# Substitutions in a nanobody against an AbiV family protein

The target is an AbiV family abortive infection protein from Alphaproteobacteria.

Target sequence: MARQLTQYRGPLTAEQAAEGISLARKNASRLIADAELLLEADRHASASALAILAIEELGKVQIIKTLVLRAEGADLKQGWKEYRSHRAKNVMWILPKLAAEGARTMMQLREATDKDGDHTAMLDAVKQLCFYTDCFSENPRWSDPGDAVDPSFAPTIIETAKMLNREQVTTARELQLWMEIVKPHYEKPTMVEALLAFQREVFREGLTNTSPESLEAFVHGKPVSVQGRKDEDNQT

Starting nanobody, numbered sequentially rather than by an antibody scheme: QLQLVESGGGLVQAGGSLRLSCTASGSTFNSGWFRQGPGKEREFVAVIGWYLGTTYYVDSVKGRFTISRDNAKNTLYLQMNSLKSEDTAVYYCAASTGPFSYLDYWGKGTRVTVSS

The two are predicted to dock like this:
Amino acid sequence: MARQLTQYRGPLTAEQAAEGISLARKNASRLIADAELLLEADRHASASALAILAIEELGKVQIIKTLVLRAEGADLKQGWKEYRSHRAKNVMWILPKLAAEGARTMMQLREATDKDGDHTAMLDAVKQLCFYTDCFSENPRWSDPGDAVDPSFAPTIIETAKMLNREQVTTARELQLWMEIVKPHYEKPTMVEALLAFQREVFREGLTNTSPESLEAFVHGKPVSVQGRKDEDNQT
Amino acid sequence: QLQLVESGGGLVQAGGSLRLSCTASGSTFNSGWFRQGPGKEREFVAVIGWYLGTTYYVDSVKGRFTISRDNAKNTLYLQMNSLKSEDTAVYYCAASTGPFSYLDYWGKGTRVTVSS
């Protein structure tokens, strides 16, 4: 069978988006489990690379949620370009660092959404060093993936992938509400009010445990709790 | 910048125990212990992950050494039991201020000598 796979660049229904999110989370869990097996075998470079790939799969969740809000044409095409970008998918991994440095407001946490920030380039570069040989510097040196990371790296990046892979189901019903309530206001001055209306409705329907008051505080620039260490409450 | 200060090293007989401490001047993410024995290159000993506190050890110390932390005190510990002469080394605390595995900040080390 000699068929070519053509990458899709069109709109998604709520059901198609929910399926894409579910598969990305499932695949992230598989990659984390594989990274743990490799870590147990002292395969640090490979374990690290697979954990970084899991982080990228988890980045698809927010990208797909944004995709269903985009207008057809150039905006939607850009959304699919982000879906296929390693750096756009790994943008959120810096969030724990920002929280540890005291970031609690939307503006202070903004770097976690900057797909072109230095942190995305760094994580992608580490992944490349863990997979490939290359030659660097004006006094040239070859890189060897077996030496790319010390033994502490894989356990710690796996912890980051697990944090980002926290259990949260995104249903087709939630995405229907997302598209119905938020899409008409996407990138408009009324979008904040639409986000609040969406949160109230998903809370009313029992689709989330996050209160509308928590989102309202966040979108008005007030401090919010950000997940830090799992073994401590993040209320402090 | 982040400062790390180790303590608790000393002379101990084989089979004995020591507890190393590392106090950080601020919050850390990932943290761990490395050591350098006489005439050897520095080697990894143990690390504790920032989120779940998952621990990972070099095989030669598994079951004998325990890494832990006290986040309220910004302090990392290494409990070393059943010490052997080959555990003789300078022990270094290392930490990161981000979720990276790059442990960019290092202490000056504390010497552990295990006598027979």

All structures and binding outcomes here are computational predictions, and none has been measured.

## Trial 1: Tyr51Asn

Tyr51Asn, in the nanobody's second complementarity-determining region (CDR2), is disfavored by the calculation. In the starting design, Tyr51 lies against target Glu159, Met163, Gln227 and Lys230, and its backbone forms hydrogen bonds with Glu159 and Lys230. With asparagine, the nanobody cannot be placed reliably on the target. A short, polar amide probably cannot cover the surface that the aromatic ring does. The starting sequence remains the working design.

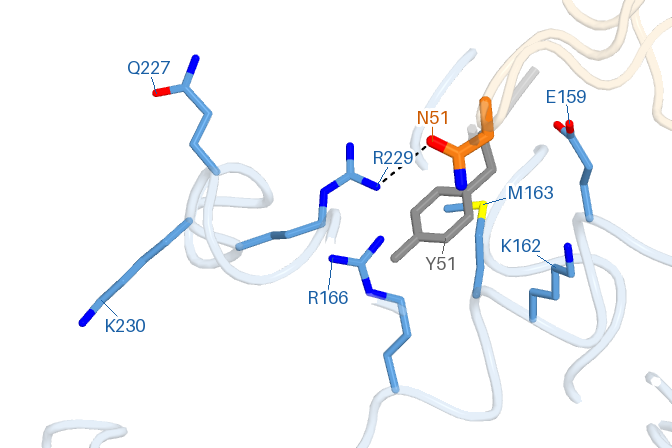
Tyr51Asn, with the old side chain in gray, the new one in orange and target residues, including Glu159, Met163 and Lys230, in blue. These views use one predicted model apiece and draw its polar contacts as dashes; the text follows the consensus of the predictions, so the two can differ.

## Trial 2: Tyr51Thr + Phe100Leu

The pair Tyr51Thr + Phe100Leu is inferior by the score. It removes both the CDR2 tyrosine ring and a CDR3 ring that rests on target Trp93 and Met122. No dependable model of the complex results, so the new contacts are unknown. Lost aromatic packing is a plausible cause, but the penalty cannot be divided between the substitutions. Neither is kept.

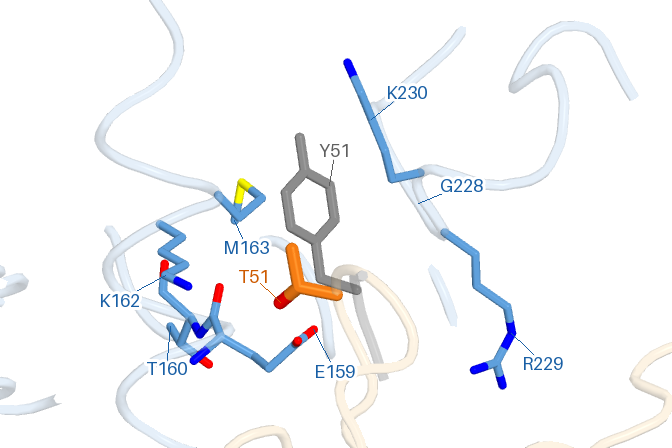
Tyr51Thr, with the variant laid onto the earlier design's pose, near target Glu159, Met163 and Lys230.

## Trial 3: Tyr51Trp

Tyr51Trp is expected to reduce affinity. The tyrosine's contacts around target Glu159 and Met163 give way to an uncertain binding arrangement. Tryptophan is aromatic too, but its indole is broader and lacks the phenolic hydroxyl, which suggests that aromatic character alone does not satisfy this position. The working design keeps Tyr51.

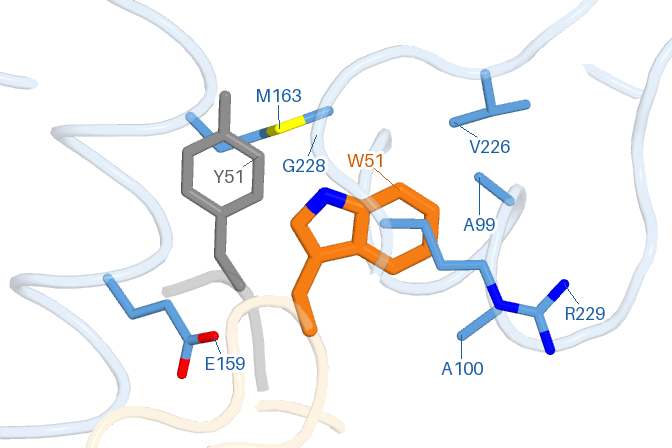
Tyr51Trp among target residues that include Ala100, Glu159, Met163 and Arg229.

## Trial 4: Asn30Met + Trp50His

Asn30Met + Trp50His is favored by the calculation and becomes the working design. In CDR1, Asn30 touches only target Thr156, whereas Met30 extends across Pro155, Thr156 and Glu159 of the same target helix. A flexible, nonpolar side chain suits such a surface, since even threonine and glutamate offer carbon atoms to pack against.

The CDR2 substitution gives up contacts. Trp50 leans on target Pro96 and Met163 and forms a hydrogen bond with Thr160, while the smaller His50 only grazes Glu159.

The whole nanobody also shifts. Its Phe29 leaves target Lys97 and settles on Thr156, Glu159 and Thr160, while its Phe44 and Tyr51 lose packing against target Ser152 and Glu159, respectively. A closer fit of CDR1 to the helix may outweigh the losses, but this trial cannot credit either substitution alone.

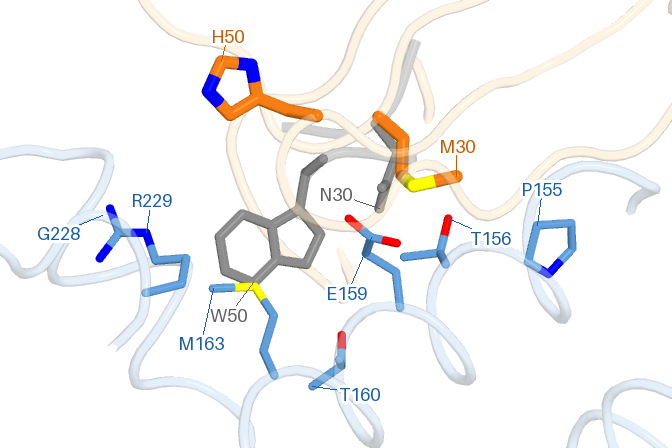
Asn30Met + Trp50His beside target Pro155, Thr156, Glu159, Thr160 and Met163.

## Trial 5: Tyr56Phe

Tyr56Phe is expected to hurt severely. Tyr56, just past CDR2, sits among target Leu39, Asp42, His44, Pro151 and Pro155, with hydrogen bonds to Asp42 and His44. Phenylalanine lacks only the hydroxyl, yet the variant has no trustworthy docked position. This implies that the site needs the hydrogen bonds as well as the ring, and Tyr56 stays.

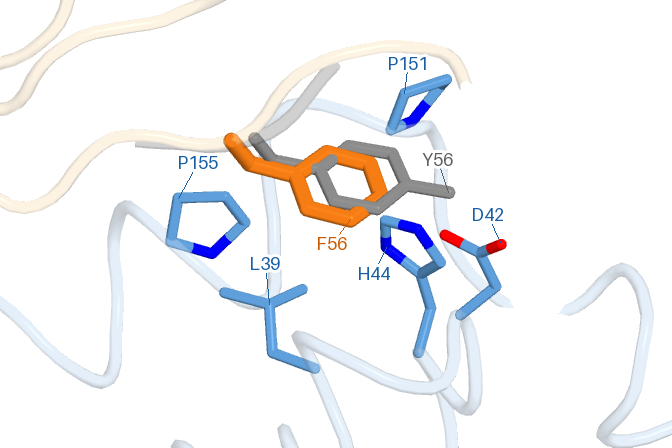
Tyr56Phe with target Leu39, Asp42, His44, Pro151 and Pro155.

## Trial 6: Leu52Phe

Leu52Phe is superior by the score and is carried forward. At this CDR2 position, both residues pack against target Glu159, Lys162, Met163 and Arg166, and both make a backbone hydrogen bond to Glu159. Nearby, the backbone of nanobody His50 gains its own hydrogen bond to that glutamate.

Because the partners of position 52 are unchanged, the benefit may lie in the quality of the fit. A flat ring can cover more of the methionine and of the aliphatic stems of lysine and arginine, and it may help seat the loop on the helix.

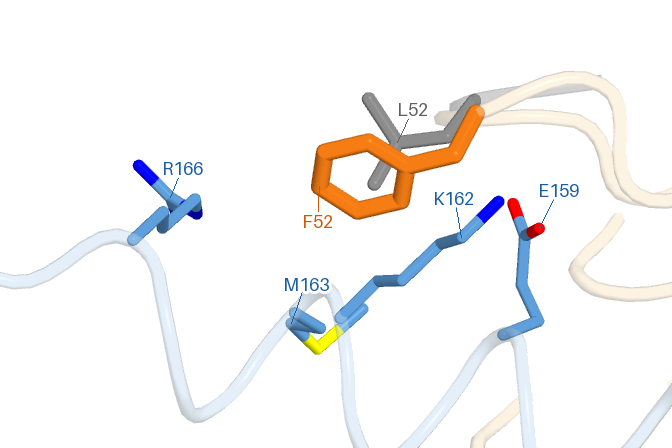
Leu52Phe, with the old binder laid onto the new pose, against target Glu159, Lys162, Met163 and Arg166.

## Trial 7: Tyr51Lys

The calculation strongly disfavors Tyr51Lys. In the working design, Tyr51 contacts target Met163 and makes a backbone hydrogen bond to Glu159. Lysine preserves that bond but loses the methionine contact, and it forms no salt bridge with the glutamate. Placing a positive charge near an acidic residue apparently does not repay the lost packing. The substitution is dropped.

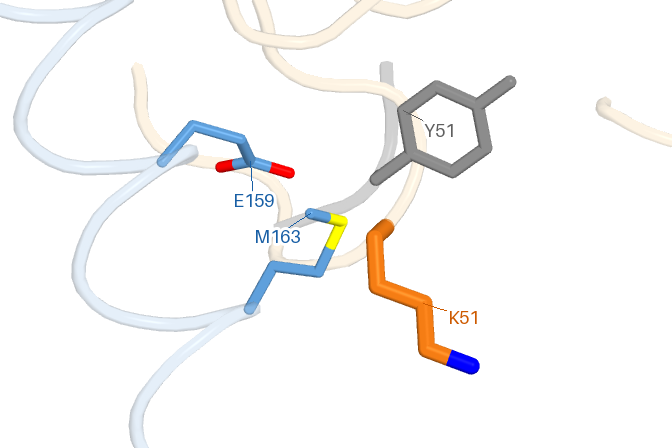
Tyr51Lys next to target Glu159 and Met163.

## Trial 8: Phe29Thr

Phe29Thr is far inferior by the score. Phe29 of CDR1 spans target Glu159, Thr160 and Met163, and with threonine in its place the model no longer settles on a credible complex. The short, branched side chain probably cannot reach across this turn of helix as the phenyl ring does. Phe29 is retained.

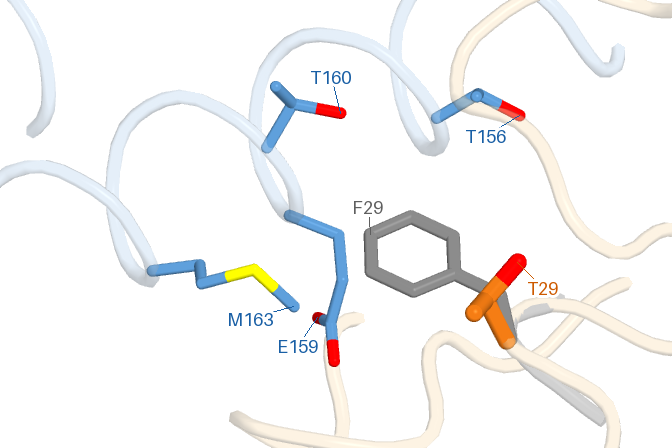
Phe29Thr, superimposed on the earlier design's pose, with target Thr156, Glu159, Thr160 and Met163.

## Trial 9: Gly49Arg

Gly49Arg is expected to reduce affinity sharply. Gly49, near the start of CDR2, makes only marginal contact with target Glu159, and the arginine variant cannot be positioned with confidence. Lost contacts therefore do not explain the result. There may be no room for a long side chain, or the loop may need the backbone freedom of glycine. The working design is unchanged.

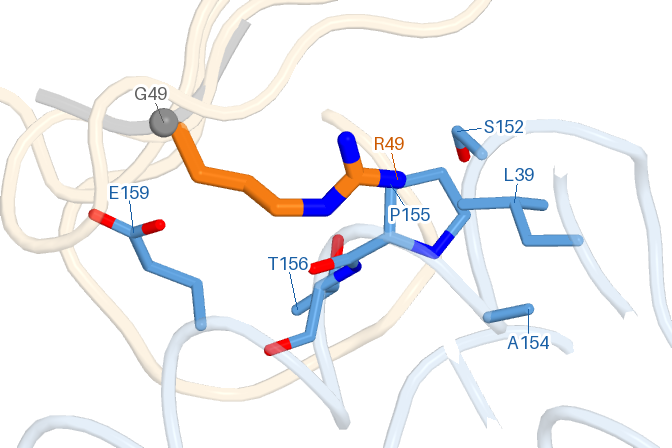
Gly49Arg, laid onto the earlier design's pose, near target Ser152, Pro155, Thr156 and Glu159.

## Trial 10: Tyr51Phe

Tyr51Phe is disfavored by the calculation and is not kept. Phenylalanine retains both the packing against target Met163 and the backbone hydrogen bond to Glu159, and nanobody Pro99 even gains a contact with target Pro96. These contacts do not account for the decline. The hydroxyl seems to contribute something, although it has no identified partner on the target.

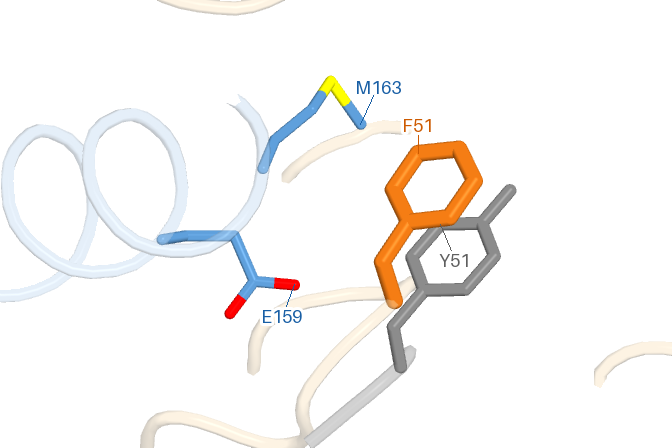
Tyr51Phe alongside target Glu159 and Met163.

## Trial 11: Met30Trp

Met30Trp is expected to hurt greatly. Met30 lies along target Pro155, Thr156 and Glu159, whereas tryptophan leaves the binding geometry unresolved. Methionine can bend to follow a helix surface, and a rigid, bulky indole may be unable to fit the same space. Met30 remains in place.

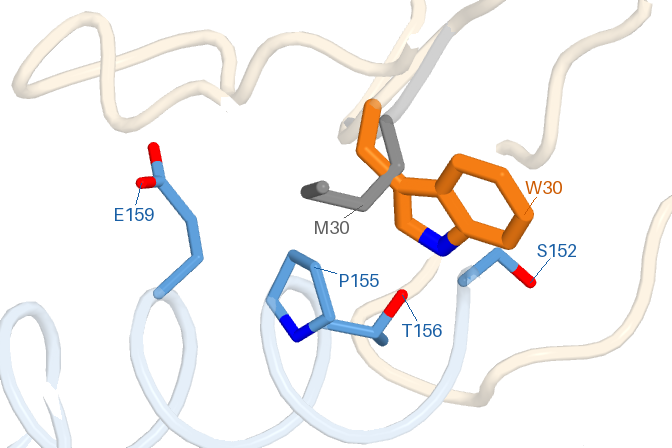
Met30Trp, overlaid on the earlier design's pose, with target Ser152, Pro155, Thr156 and Glu159.

## Trial 12: Tyr56Gln

By the score, Tyr56Gln is far inferior to the working design. Glutamine still touches target Leu39, His44 and Pro155, keeps a hydrogen bond to Asp42 and adds one to the backbone of Leu39. However, it loses the hydrogen bond to His44 and the packing against Asp42 and Pro151. The nanobody also moves, bringing its Phe29 onto target Pro96 and its Leu103 onto target Ser152.

Phenylalanine at position 56 offers a ring without a polar group, and glutamine a polar group without a ring. The large penalty for each suggests that the site needs both, and Tyr56 is kept.

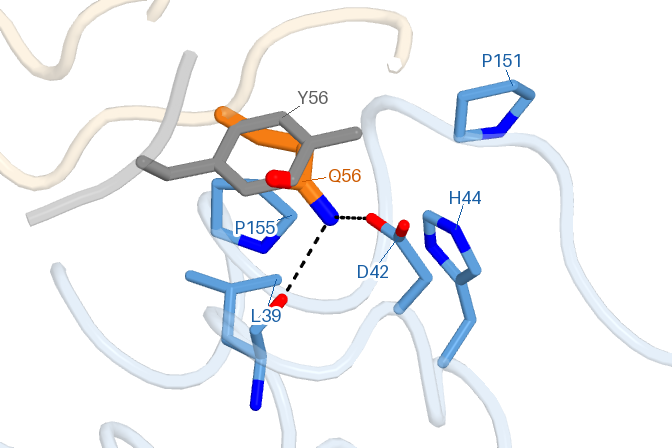
Tyr56Gln amid target Leu39, Asp42, His44, Pro151 and Pro155.

## Trial 13: Phe100His

Phe100His is heavily disfavored by the calculation. In the working design, this CDR3 phenylalanine rests on target Met106, Leu123 and Thr160, a largely nonpolar patch. The histidine variant yields no reliable complex. Its ring is smaller and more polar, and is probably costly to bury against methionine and leucine. Phe100 stays.

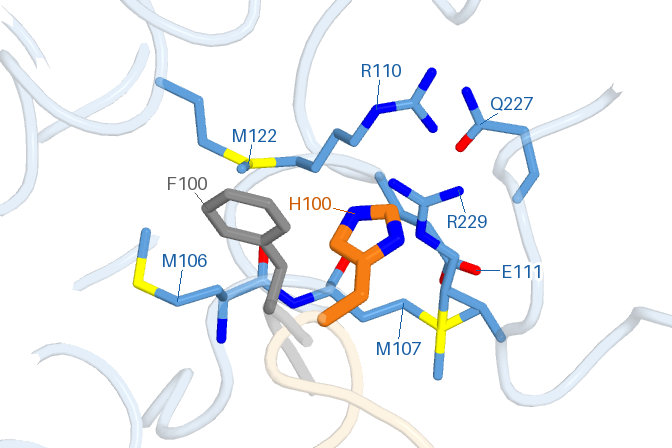
Phe100His, laid onto the earlier design's pose, with target residues including Met106, Met107, Arg110 and Met122.

## Trial 14: Thr55Asn

Thr55Asn is expected to enhance affinity and joins the working design. At this position near the end of CDR2, threonine and asparagine alike only brush target Leu39, so the contacts do not explain the gain. One possibility is that asparagine, which tolerates a wider range of backbone angles, better suits the shape of the loop.

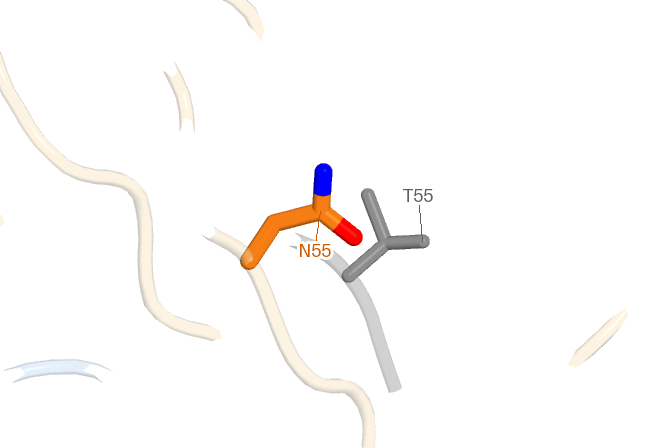
Thr55Asn, with no target residue close enough to be drawn.

## Trial 15: Met30Asn

Met30Asn, which restores the starting residue, is far inferior by the score. Without methionine against target Pro155, Thr156 and Glu159, the placement of the nanobody becomes uncertain. This trial isolates position 30 and shows that Met30 matters in the working design, though it does not reveal whether Trp50His helps on its own. Asparagine is probably too short and polar for the site, just as tryptophan is probably too bulky. Met30 is kept.

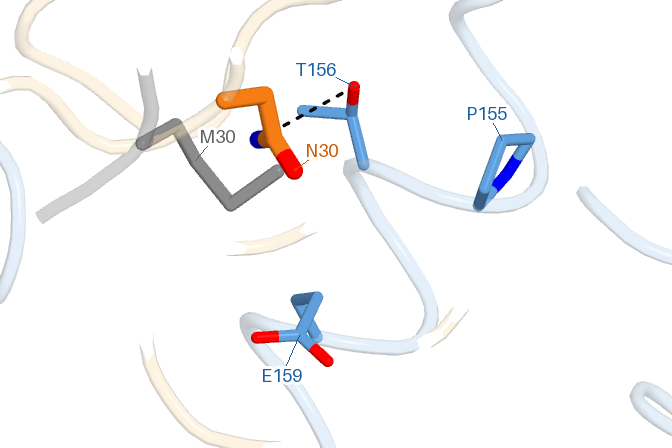
Met30Asn beside target Pro155, Thr156 and Glu159.

## The final design

The best design of the series carries Asn30Met + Trp50His + Leu52Phe + Thr55Asn. It is far superior to the starting nanobody by the score, and its interface is predicted with confidence.

Final sequence: QLQLVESGGGLVQAGGSLRLSCTASGSTFMSGWFRQGPGKEREFVAVIGHYFGTNYYVDSVKGRFTISRDNAKNTLYLQMNSLKSEDTAVYYCAASTGPFSYLDYWGKGTRVTVSS

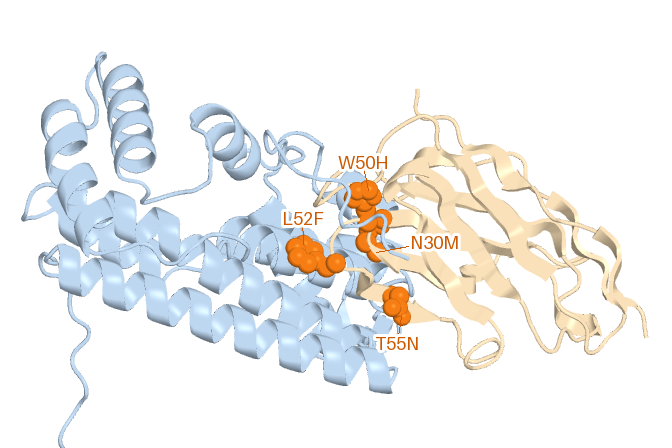
The whole final complex, with the target in pale blue, the nanobody in pale orange and the side chains that differ from the start as orange spheres.

## What this target wants from a binder

The predictions favor a binder that covers the target helix from Pro155 to Met163 with aromatic and flexible nonpolar side chains. In CDR1, this means Phe29 against target Glu159, Thr160 and Met163, and Met30 against target Pro155, Thr156 and Glu159. In CDR2, the rings of Tyr51 and Phe52 both meet target Met163. Target Glu159 is the polar center of the site, with hydrogen bonds to the backbones of nanobody Tyr51, Phe52 and Thr54. The Thr54 side chain also bonds to it and to target Lys162.

On one flank, the calculations favor tyrosine at binder position 56, with its ring against target Leu39, Pro151 and Pro155 and its hydroxyl bonded to Asp42. That aspartate also forms a salt bridge with nanobody Lys62 and lies near the like charge of nanobody Asp59, though neither position is varied here. On the other flank, the predictions favor a nonpolar ring at binder position 100, which in the final model meets target His119, Leu123, Thr160 and Leu164. Nanobody Tyr102, also unvaried, extends the interface to target Met107 and Arg110. At the margin, binder position 55 favors asparagine over threonine for reasons the contacts leave open.

The predictions argue against small or polar replacements for the binder's Phe29, Met30 and Phe100, against tryptophan at position 30, and against arginine in place of Gly49. They also disfavor every replacement tried for Tyr51 and Tyr56, even one as conservative as phenylalanine.